# Mutational analysis of a nanobody against a bacterial four-helix bundle protein

Target sequence: MKPHQNLEVWKQSFALVKKLYILTSTFPLEERFGLISQIRRACTSIPVNIAEGAARRSDKELQQFLYIALGSASELDTLLLLATELNFLSAKEFELISIDLDSIFKLLLGFINMVKKRIKV

Starting nanobody (VHH) sequence: QVQLQESGGGLVQAGGSLRLSCAVSGSTVIPDIMGWYRQAPGKQREFVASITKGGFEFYRDSVKGRFTISRDNAKNTVYLQMNSLKPEDTAVYYCNAAYTYRGGGRKTYEYWGQGTQVTVSS

Predicted structure:
Amino acid sequence: MKPHQNLEVWKQSFALVKKLYILTSTFPLEERFGLISQIRRACTSIPVNIAEGAARRSDKELQQFLYIALGSASELDTLLLLATELNFLSAKEFELISIDLDSIFKLLLGFINMVKKRIKV
Amino acid sequence: QVQLQESGGGLVQAGGSLRLSCAVSGSTVIPDIMGWYRQAPGKQREFVASITKGGFEFYRDSVKGRFTISRDNAKNTVYLQMNSLKPEDTAVYYCNAAYTYRGGGRKTYEYWGQGTQVTVSS
Repeated sequence: MKPHQNLEVWKQSFALVKKLYILTSTFPLEERFGLISQIRRACTSIPVNIAEGAARRSDKELQQFLYIALGSASELDTLLLLATELNFLSAKEFELISIDLDSIFKLLLGFINMVKKRIKV
Repeated sequence: QVQLQESGGGLVQAGGSLRLSCAVSGSTVIPDIMGWYRQAPGKQREFVASITKGGFEFYRDSVKGRFTISRDNAKNTVYLQMNSLKPEDTAVYYCNAAYTYRGGGRKTYEYWGQGTQVTVSS
């Protein structure tokens, strides 16, 4: 098992990608290169950047990748809200996905704070 | 016409278990999403767990690892297995079912049960 695979934030973000690939497959086909593509890119970026950071030797590099993952989580939140406003997601679907995404936000912030403390004295 | 009937609530000591059931009647159509919400006295109703027709599960953070949602589509029924119960789990538990229609802007119709009381004593 690789180091990042023991991380709860990686596990949850990886599971969210699977949910969003299935969910976005129900969007209108004209969104294939629009919101479908953008949501899938943003959500896959989260676990990929966590894994990249976990493979680095220094805490400063780890922090950089965790901030990239946090930025992707924020982008995803905005895209999902937009998809809901455009009626590609129901309010109920957005509520459920937001439960998972909020947990990922909390875990990312906690991880970033822990790493920041290791860098600073 | 769609009606939801909860059962399985009751009084249990902390650390105990309960299994809630919710049966859908008045329709043979399977809801797209079924789930559980709860409301303690003086508090807002809060999300507990949901499961989609395809089997994706969602949990409130405070119940992850303790509660398990499942559904039996043949019986049009959803279940909530509640283990390691704590006094803060005391609430009325409401079943929720959502039907989503894609024509006309992905419209969702929600139905609620009348609730079942869960009381966890210390």

The site on the four-helix bundle protein comprised helical surfaces around K19–T26 and K92–S103, together with the N87–S90 loop. Nanobody I33, F47, S50 and F58 surrounded target L96, while CDR3 reached target T26, K92, E93 and the loop. Residues are numbered sequentially along each chain, without an antibody numbering scheme, and all mutations were in the nanobody.

All structures and effects described here were predicted, and none was measured. Each round was compared with the parent sequence, the best design up to that point.

## Round 1: F56V and F58Y

In CDR2, F56 rested on target K19 and I22, and F58 on target K19, L96, I97 and D100. The double mutation was predicted to diminish binding severely, and no reliable pose emerged. Valine may have been too short, or the tyrosine hydroxyl poorly accommodated.

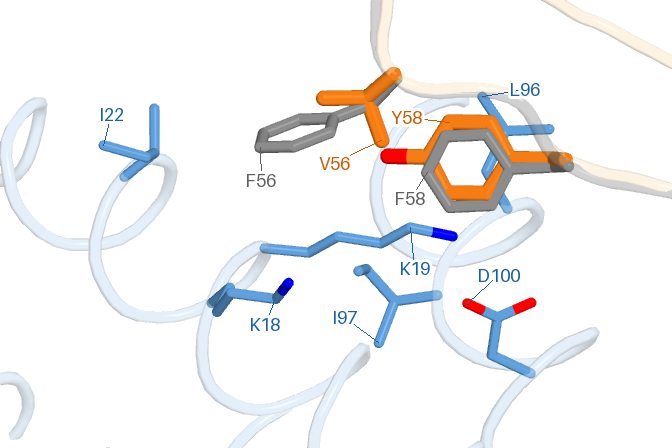
F56V and F58Y overlaid on the parent pose near target K19, I22 and L96, with old side chains gray, new ones orange and target residues blue. Here and below, any dashes link polar atoms that lie close in one sampled model; the text follows the consensus of the predictions, so the two can differ.

## Round 2: N96E, A98S and T100I

In CDR3, N96 hydrogen-bonded to target K92, A98 grazed that lysine, and T100 grazed target S90. The mutations were expected to enhance affinity and entered the parent sequence.

E96 formed a salt bridge with target K92, I100 packed against target S90 and E93, and S98 remained peripheral. Elsewhere, nanobody R102 gained a salt bridge to target E93, and R106 a hydrogen bond to the target T26 backbone. Nanobody Y37 lost its hydrogen bond to target E95, and E110 its salt bridge to target K92. The new charge pairing and packing probably outweighed these losses, although no single mutation could be credited.

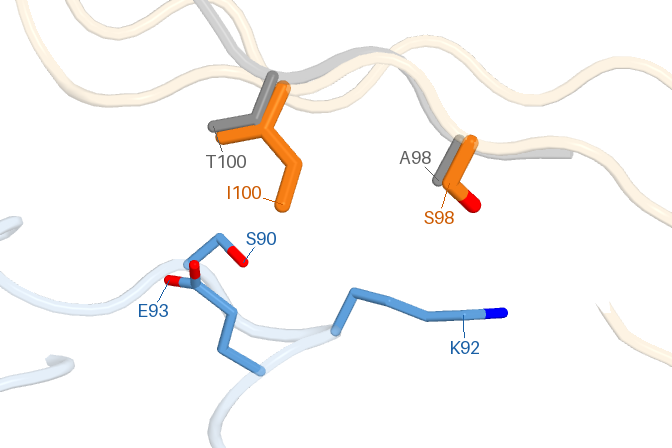
T100I and A98S beside target S90, K92 and E93.

## Round 3: F58M, G105P and T108I

F58 lay against target K19, L96, I97 and D100. In CDR3, G105 skimmed target N87, and T108 skimmed target S90 and K92. The variant was expected to be a much weaker binder and could not be placed with confidence. Loss of the flat ring, or a proline constraining CDR3, could have been responsible.

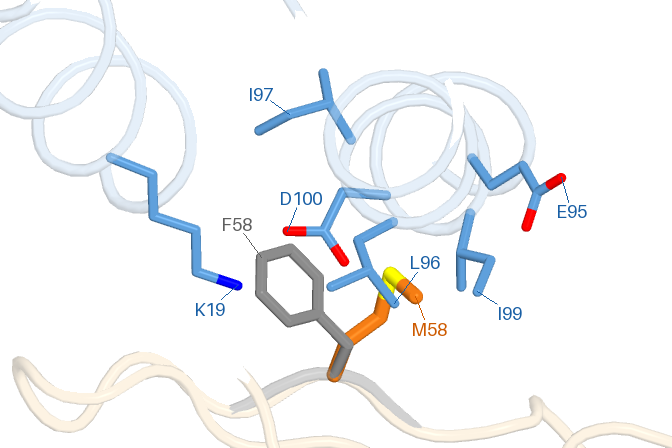
F58M superimposed on the parent pose among target K19, L96, I97 and D100.

## Round 4: Y99S and E110D

Within CDR3, Y99 had no persistent target contact, and E110 only brushed target K92. The pair was predicted to destabilize the complex greatly, leaving its geometry uncertain. Direct contacts did not explain this, though Y99 may have supported the shape of CDR3.

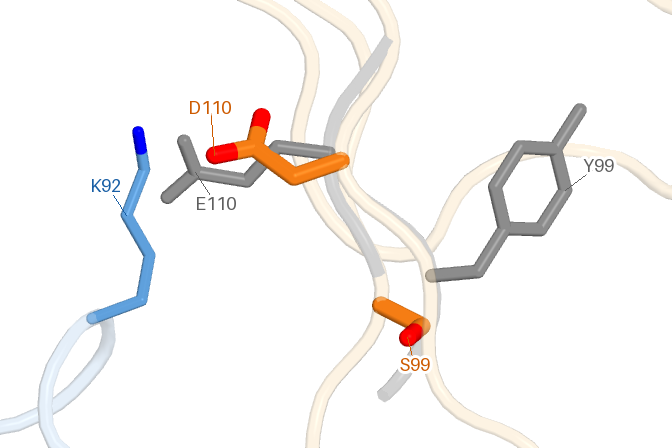
Y99S and E110D mapped onto the parent pose, with target K92.

## Round 5: F56W and F58L

F56 contacted target K19 and I22, next to F58 on the patch around target L96. These replacements were expected to reduce affinity sharply, and no dependable binding mode was found. Both were hydrophobic, suggesting that side-chain shape mattered at one or both positions.

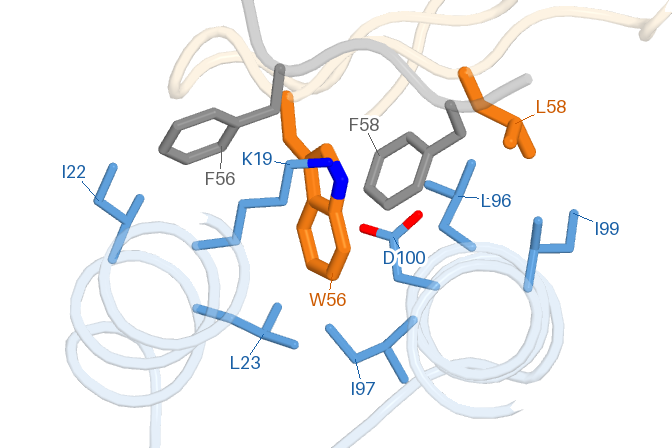
F56W and F58L with target K19, I22, L96 and I97.

## Round 6: F58N and R106H

F58 covered the target L96 patch. In CDR3, R106 hydrogen-bonded to target T26 and the F88 backbone, lay along F88–S90 and formed a salt bridge with E93. A far weaker binder was expected, with no convincing pose. Histidine lacks arginine's reach and is usually neutral, while asparagine offers little nonpolar surface, so either could have undermined the interface.

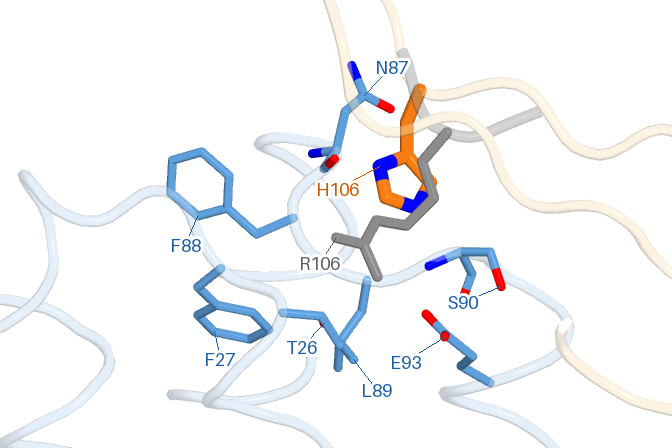
R106H near target T26, F88, L89, S90 and E93.

## Round 7: Y59P and T108Y

Y59 in CDR2 lightly touched target I99, as T108 did target S90 and K92. The mutations were predicted to diminish binding markedly, and the nanobody's placement became unreliable. Proline may have distorted the strand carrying F58, or tyrosine may have crowded the interface.

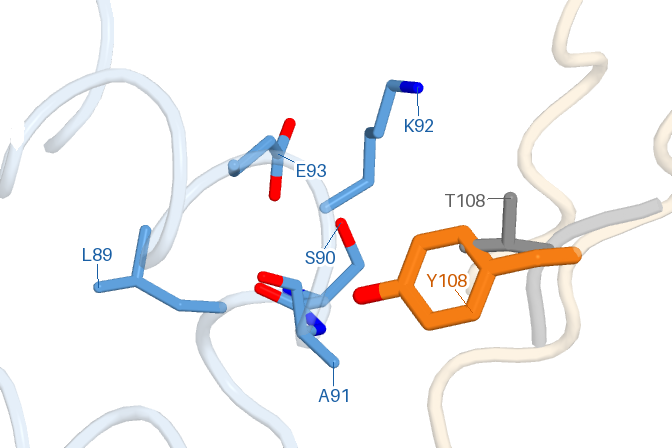
T108Y overlaid on the parent pose beside target S90, K92 and E93.

## Round 8: I30T and G54N

Neither I30 in CDR1 nor G54 in CDR2 contacted the target consistently. The combination was predicted to stabilize the complex and was carried forward. T30 still made no steady contact, and N54 just reached target I22. So marginal a contact did not explain the gain, which may have reflected loop conformation.

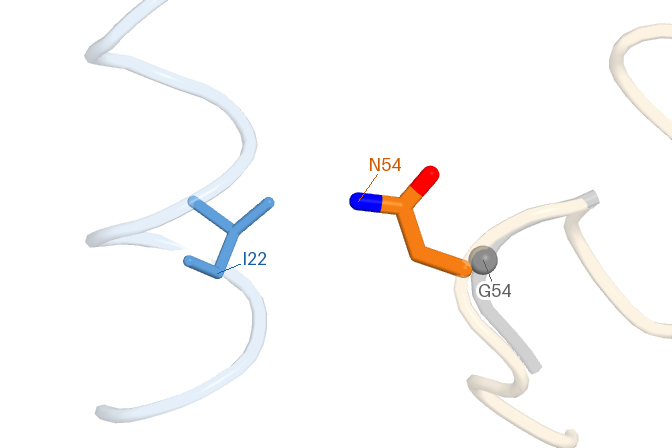
G54N next to target I22.

## Round 9: S50T and F56G

In CDR2, S50 sat against target L96, and F56 against target K19 and I22. Mutating both was expected to reduce affinity greatly and yielded no trustworthy pose. Glycine removed the ring's packing surface, and threonine's extra methyl group may have crowded target L96. Their effects could not be separated.

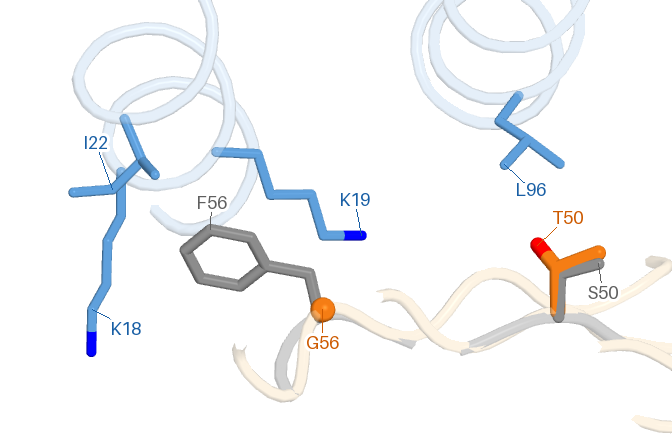
S50T and F56G placed on the parent pose with target K19, I22 and L96.

## Round 10: T108S and E110D

T108 made glancing contact with target S90 and K92, and E110 with target K92. Shortening both was predicted to boost binding strongly, and the variant became the parent sequence.

S108 now packed against target K92, while D110 stayed marginal. Nanobody Y37 regained its hydrogen bond to target E95, and R106 added a backbone-to-backbone hydrogen bond with target N87. The smaller side chains may have let CDR3 settle more closely. Because E110D also appeared in round 4, Y99S became the likelier cause of that loss.

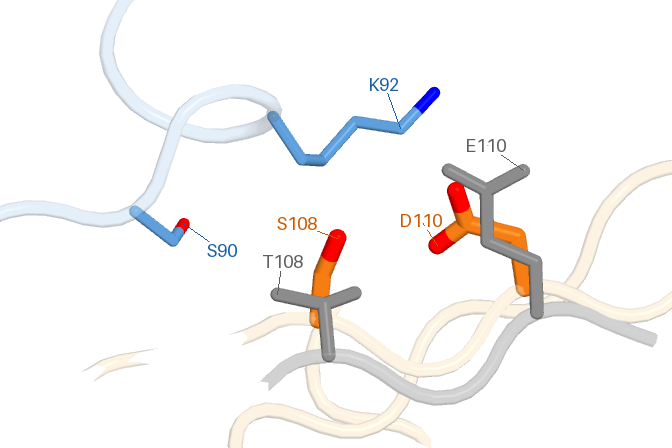
T108S and E110D beside target S90 and K92.

## Round 11: F58D, Y59M and D110W

F58 packed against target K19, L96, I97 and D100, whereas Y59 and D110 grazed target I99 and K92, respectively. The set was predicted to destabilize the complex severely, with no well-defined pose. An aspartate near nonpolar residues and target D100 was plausibly unfavorable, although the other mutations may have contributed.

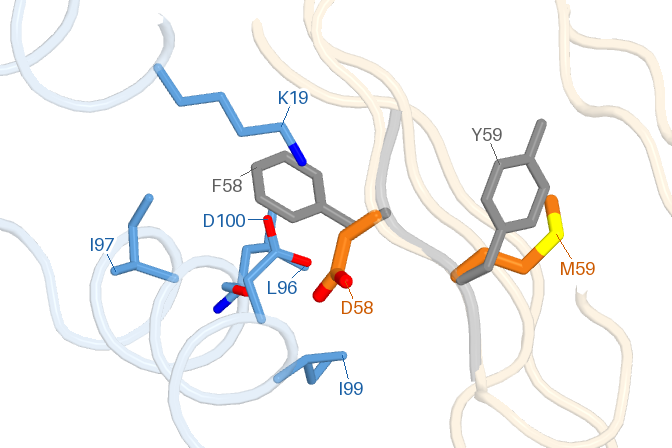
F58D and Y59M superimposed on the parent pose near target L96, I99 and D100.

## Round 12: F58W and D110E

F58 occupied the patch formed by target K19, L96, I97 and D100, and D110 brushed target K92. This variant was expected to be a weaker binder.

W58 packed against target K19, L96 and I99, no longer I97, and hydrogen-bonded to target D100 and the L96 backbone. E110 remained peripheral, and nanobody Y37 lost its bond to target E95. The new hydrogen bonds apparently did not offset the altered packing, the longer acid at position 110, or both.

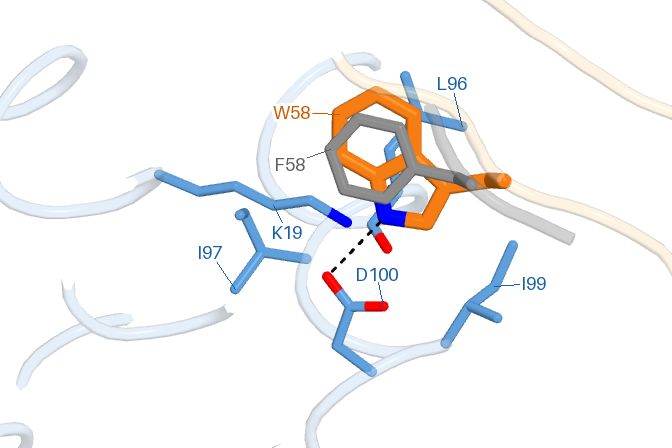
F58W among target K19, L96, I97, I99 and D100.

## Round 13: I33D and E57Y

I33 in CDR1 leaned on target K92 and L96, and the backbone of E57 in CDR2 hydrogen-bonded to target K19. The mutations were expected to reduce affinity substantially.

Y57 kept the backbone bond. D33 still met target L96 but no longer K92, and nanobody S50 lost its packing against target L96. Burying a charge beside leucine was a likely cost, though losing the acid near target K19 may also have mattered.

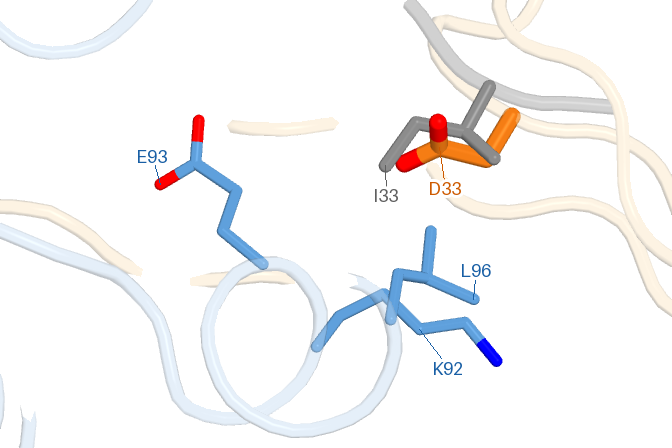
I33D with target K92, E93 and L96.

## Round 14: N54F and R102D

N54 in CDR2 and R102 in CDR3 only skimmed target I22 and T26, respectively. Their replacement was predicted to diminish binding drastically, and no credible pose remained. Those light contacts explained little, but aspartate might have been repelled by target E93, or phenylalanine might have been too bulky.

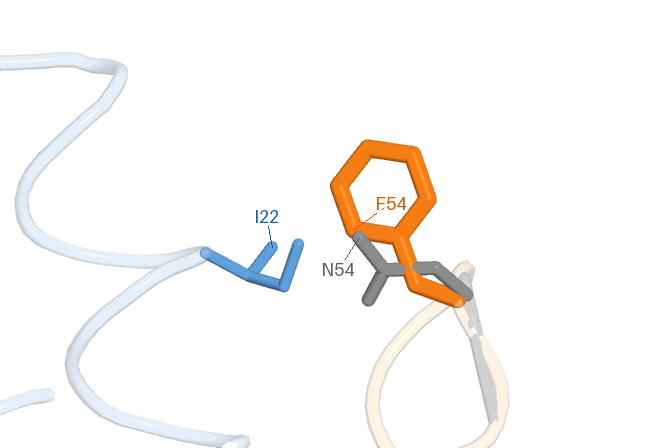
N54F overlaid on the parent pose beside target I22.

## Round 15: S50G and R106Y

S50 contacted target L96, while R106 engaged target T26, E93 and the N87–S90 loop. The variant was expected to be a far weaker binder.

The pose shifted, and G50 made no lasting contact. Y106 lay against target N87, F88 and L89 without arginine's hydrogen bonds or salt bridge. Aromatic packing probably could not replace that polar network, although S50G may have shared the blame.

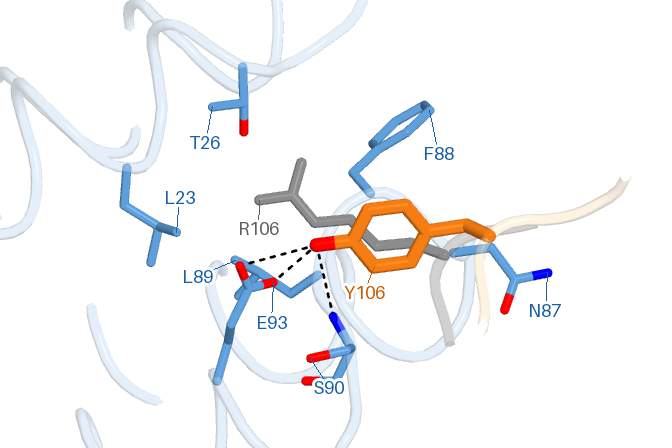
R106Y near target T26, N87, F88, L89 and E93.

## The design carrying I30T, G54N, N96E, A98S, T100I, T108S and E110D

The best design combined rounds 2, 8 and 10. It had a confidently modelled interface and was expected to be a much stronger binder than the starting nanobody.

Final sequence: QVQLQESGGGLVQAGGSLRLSCAVSGSTVTPDIMGWYRQAPGKQREFVASITKNGFEFYRDSVKGRFTISRDNAKNTVYLQMNSLKPEDTAVYYCEASYIYRGGGRKSYDYWGQGTQVTVSS

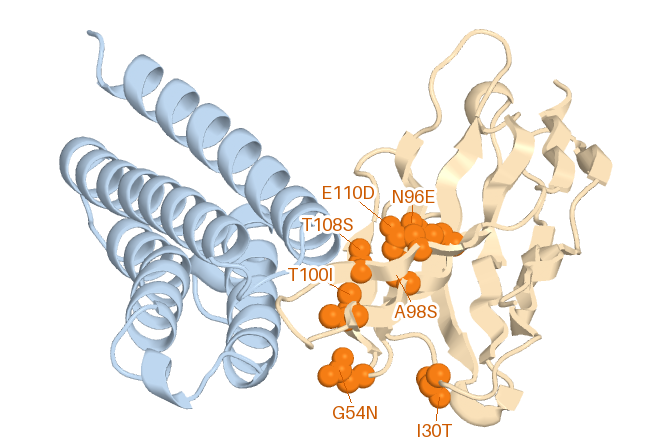
The whole final complex, with the target pale blue, the nanobody pale orange and side chains differing from the start as orange spheres.

The predictions favored close, largely nonpolar packing around target L96, supplied by nanobody I33, F47, S50 and F58, with F56 covering target K19 and I22. They also favored arginine at nanobody position 106, whose length and charge linked target T26, E93 and the loop. Around target K92, the preferred nanobody had an acidic E96, a hydrogen-bonding Y37 and short side chains at 108 and 110. Nanobody I100 added packing against target E93, and D61 a hydrogen bond to target S103.

The predictions disfavored variants that replaced nanobody S50, F56, F58, Y99 or R106, put aspartate at 33 or 102, introduced proline at 59 or 105, or carried large hydrophobic residues at 54, 108 or 110. Because mutations were always made together, these cautions apply most firmly to the combinations tested. Overall, the models favored keeping the phenylalanines and R106 intact while adjusting charge and size around them.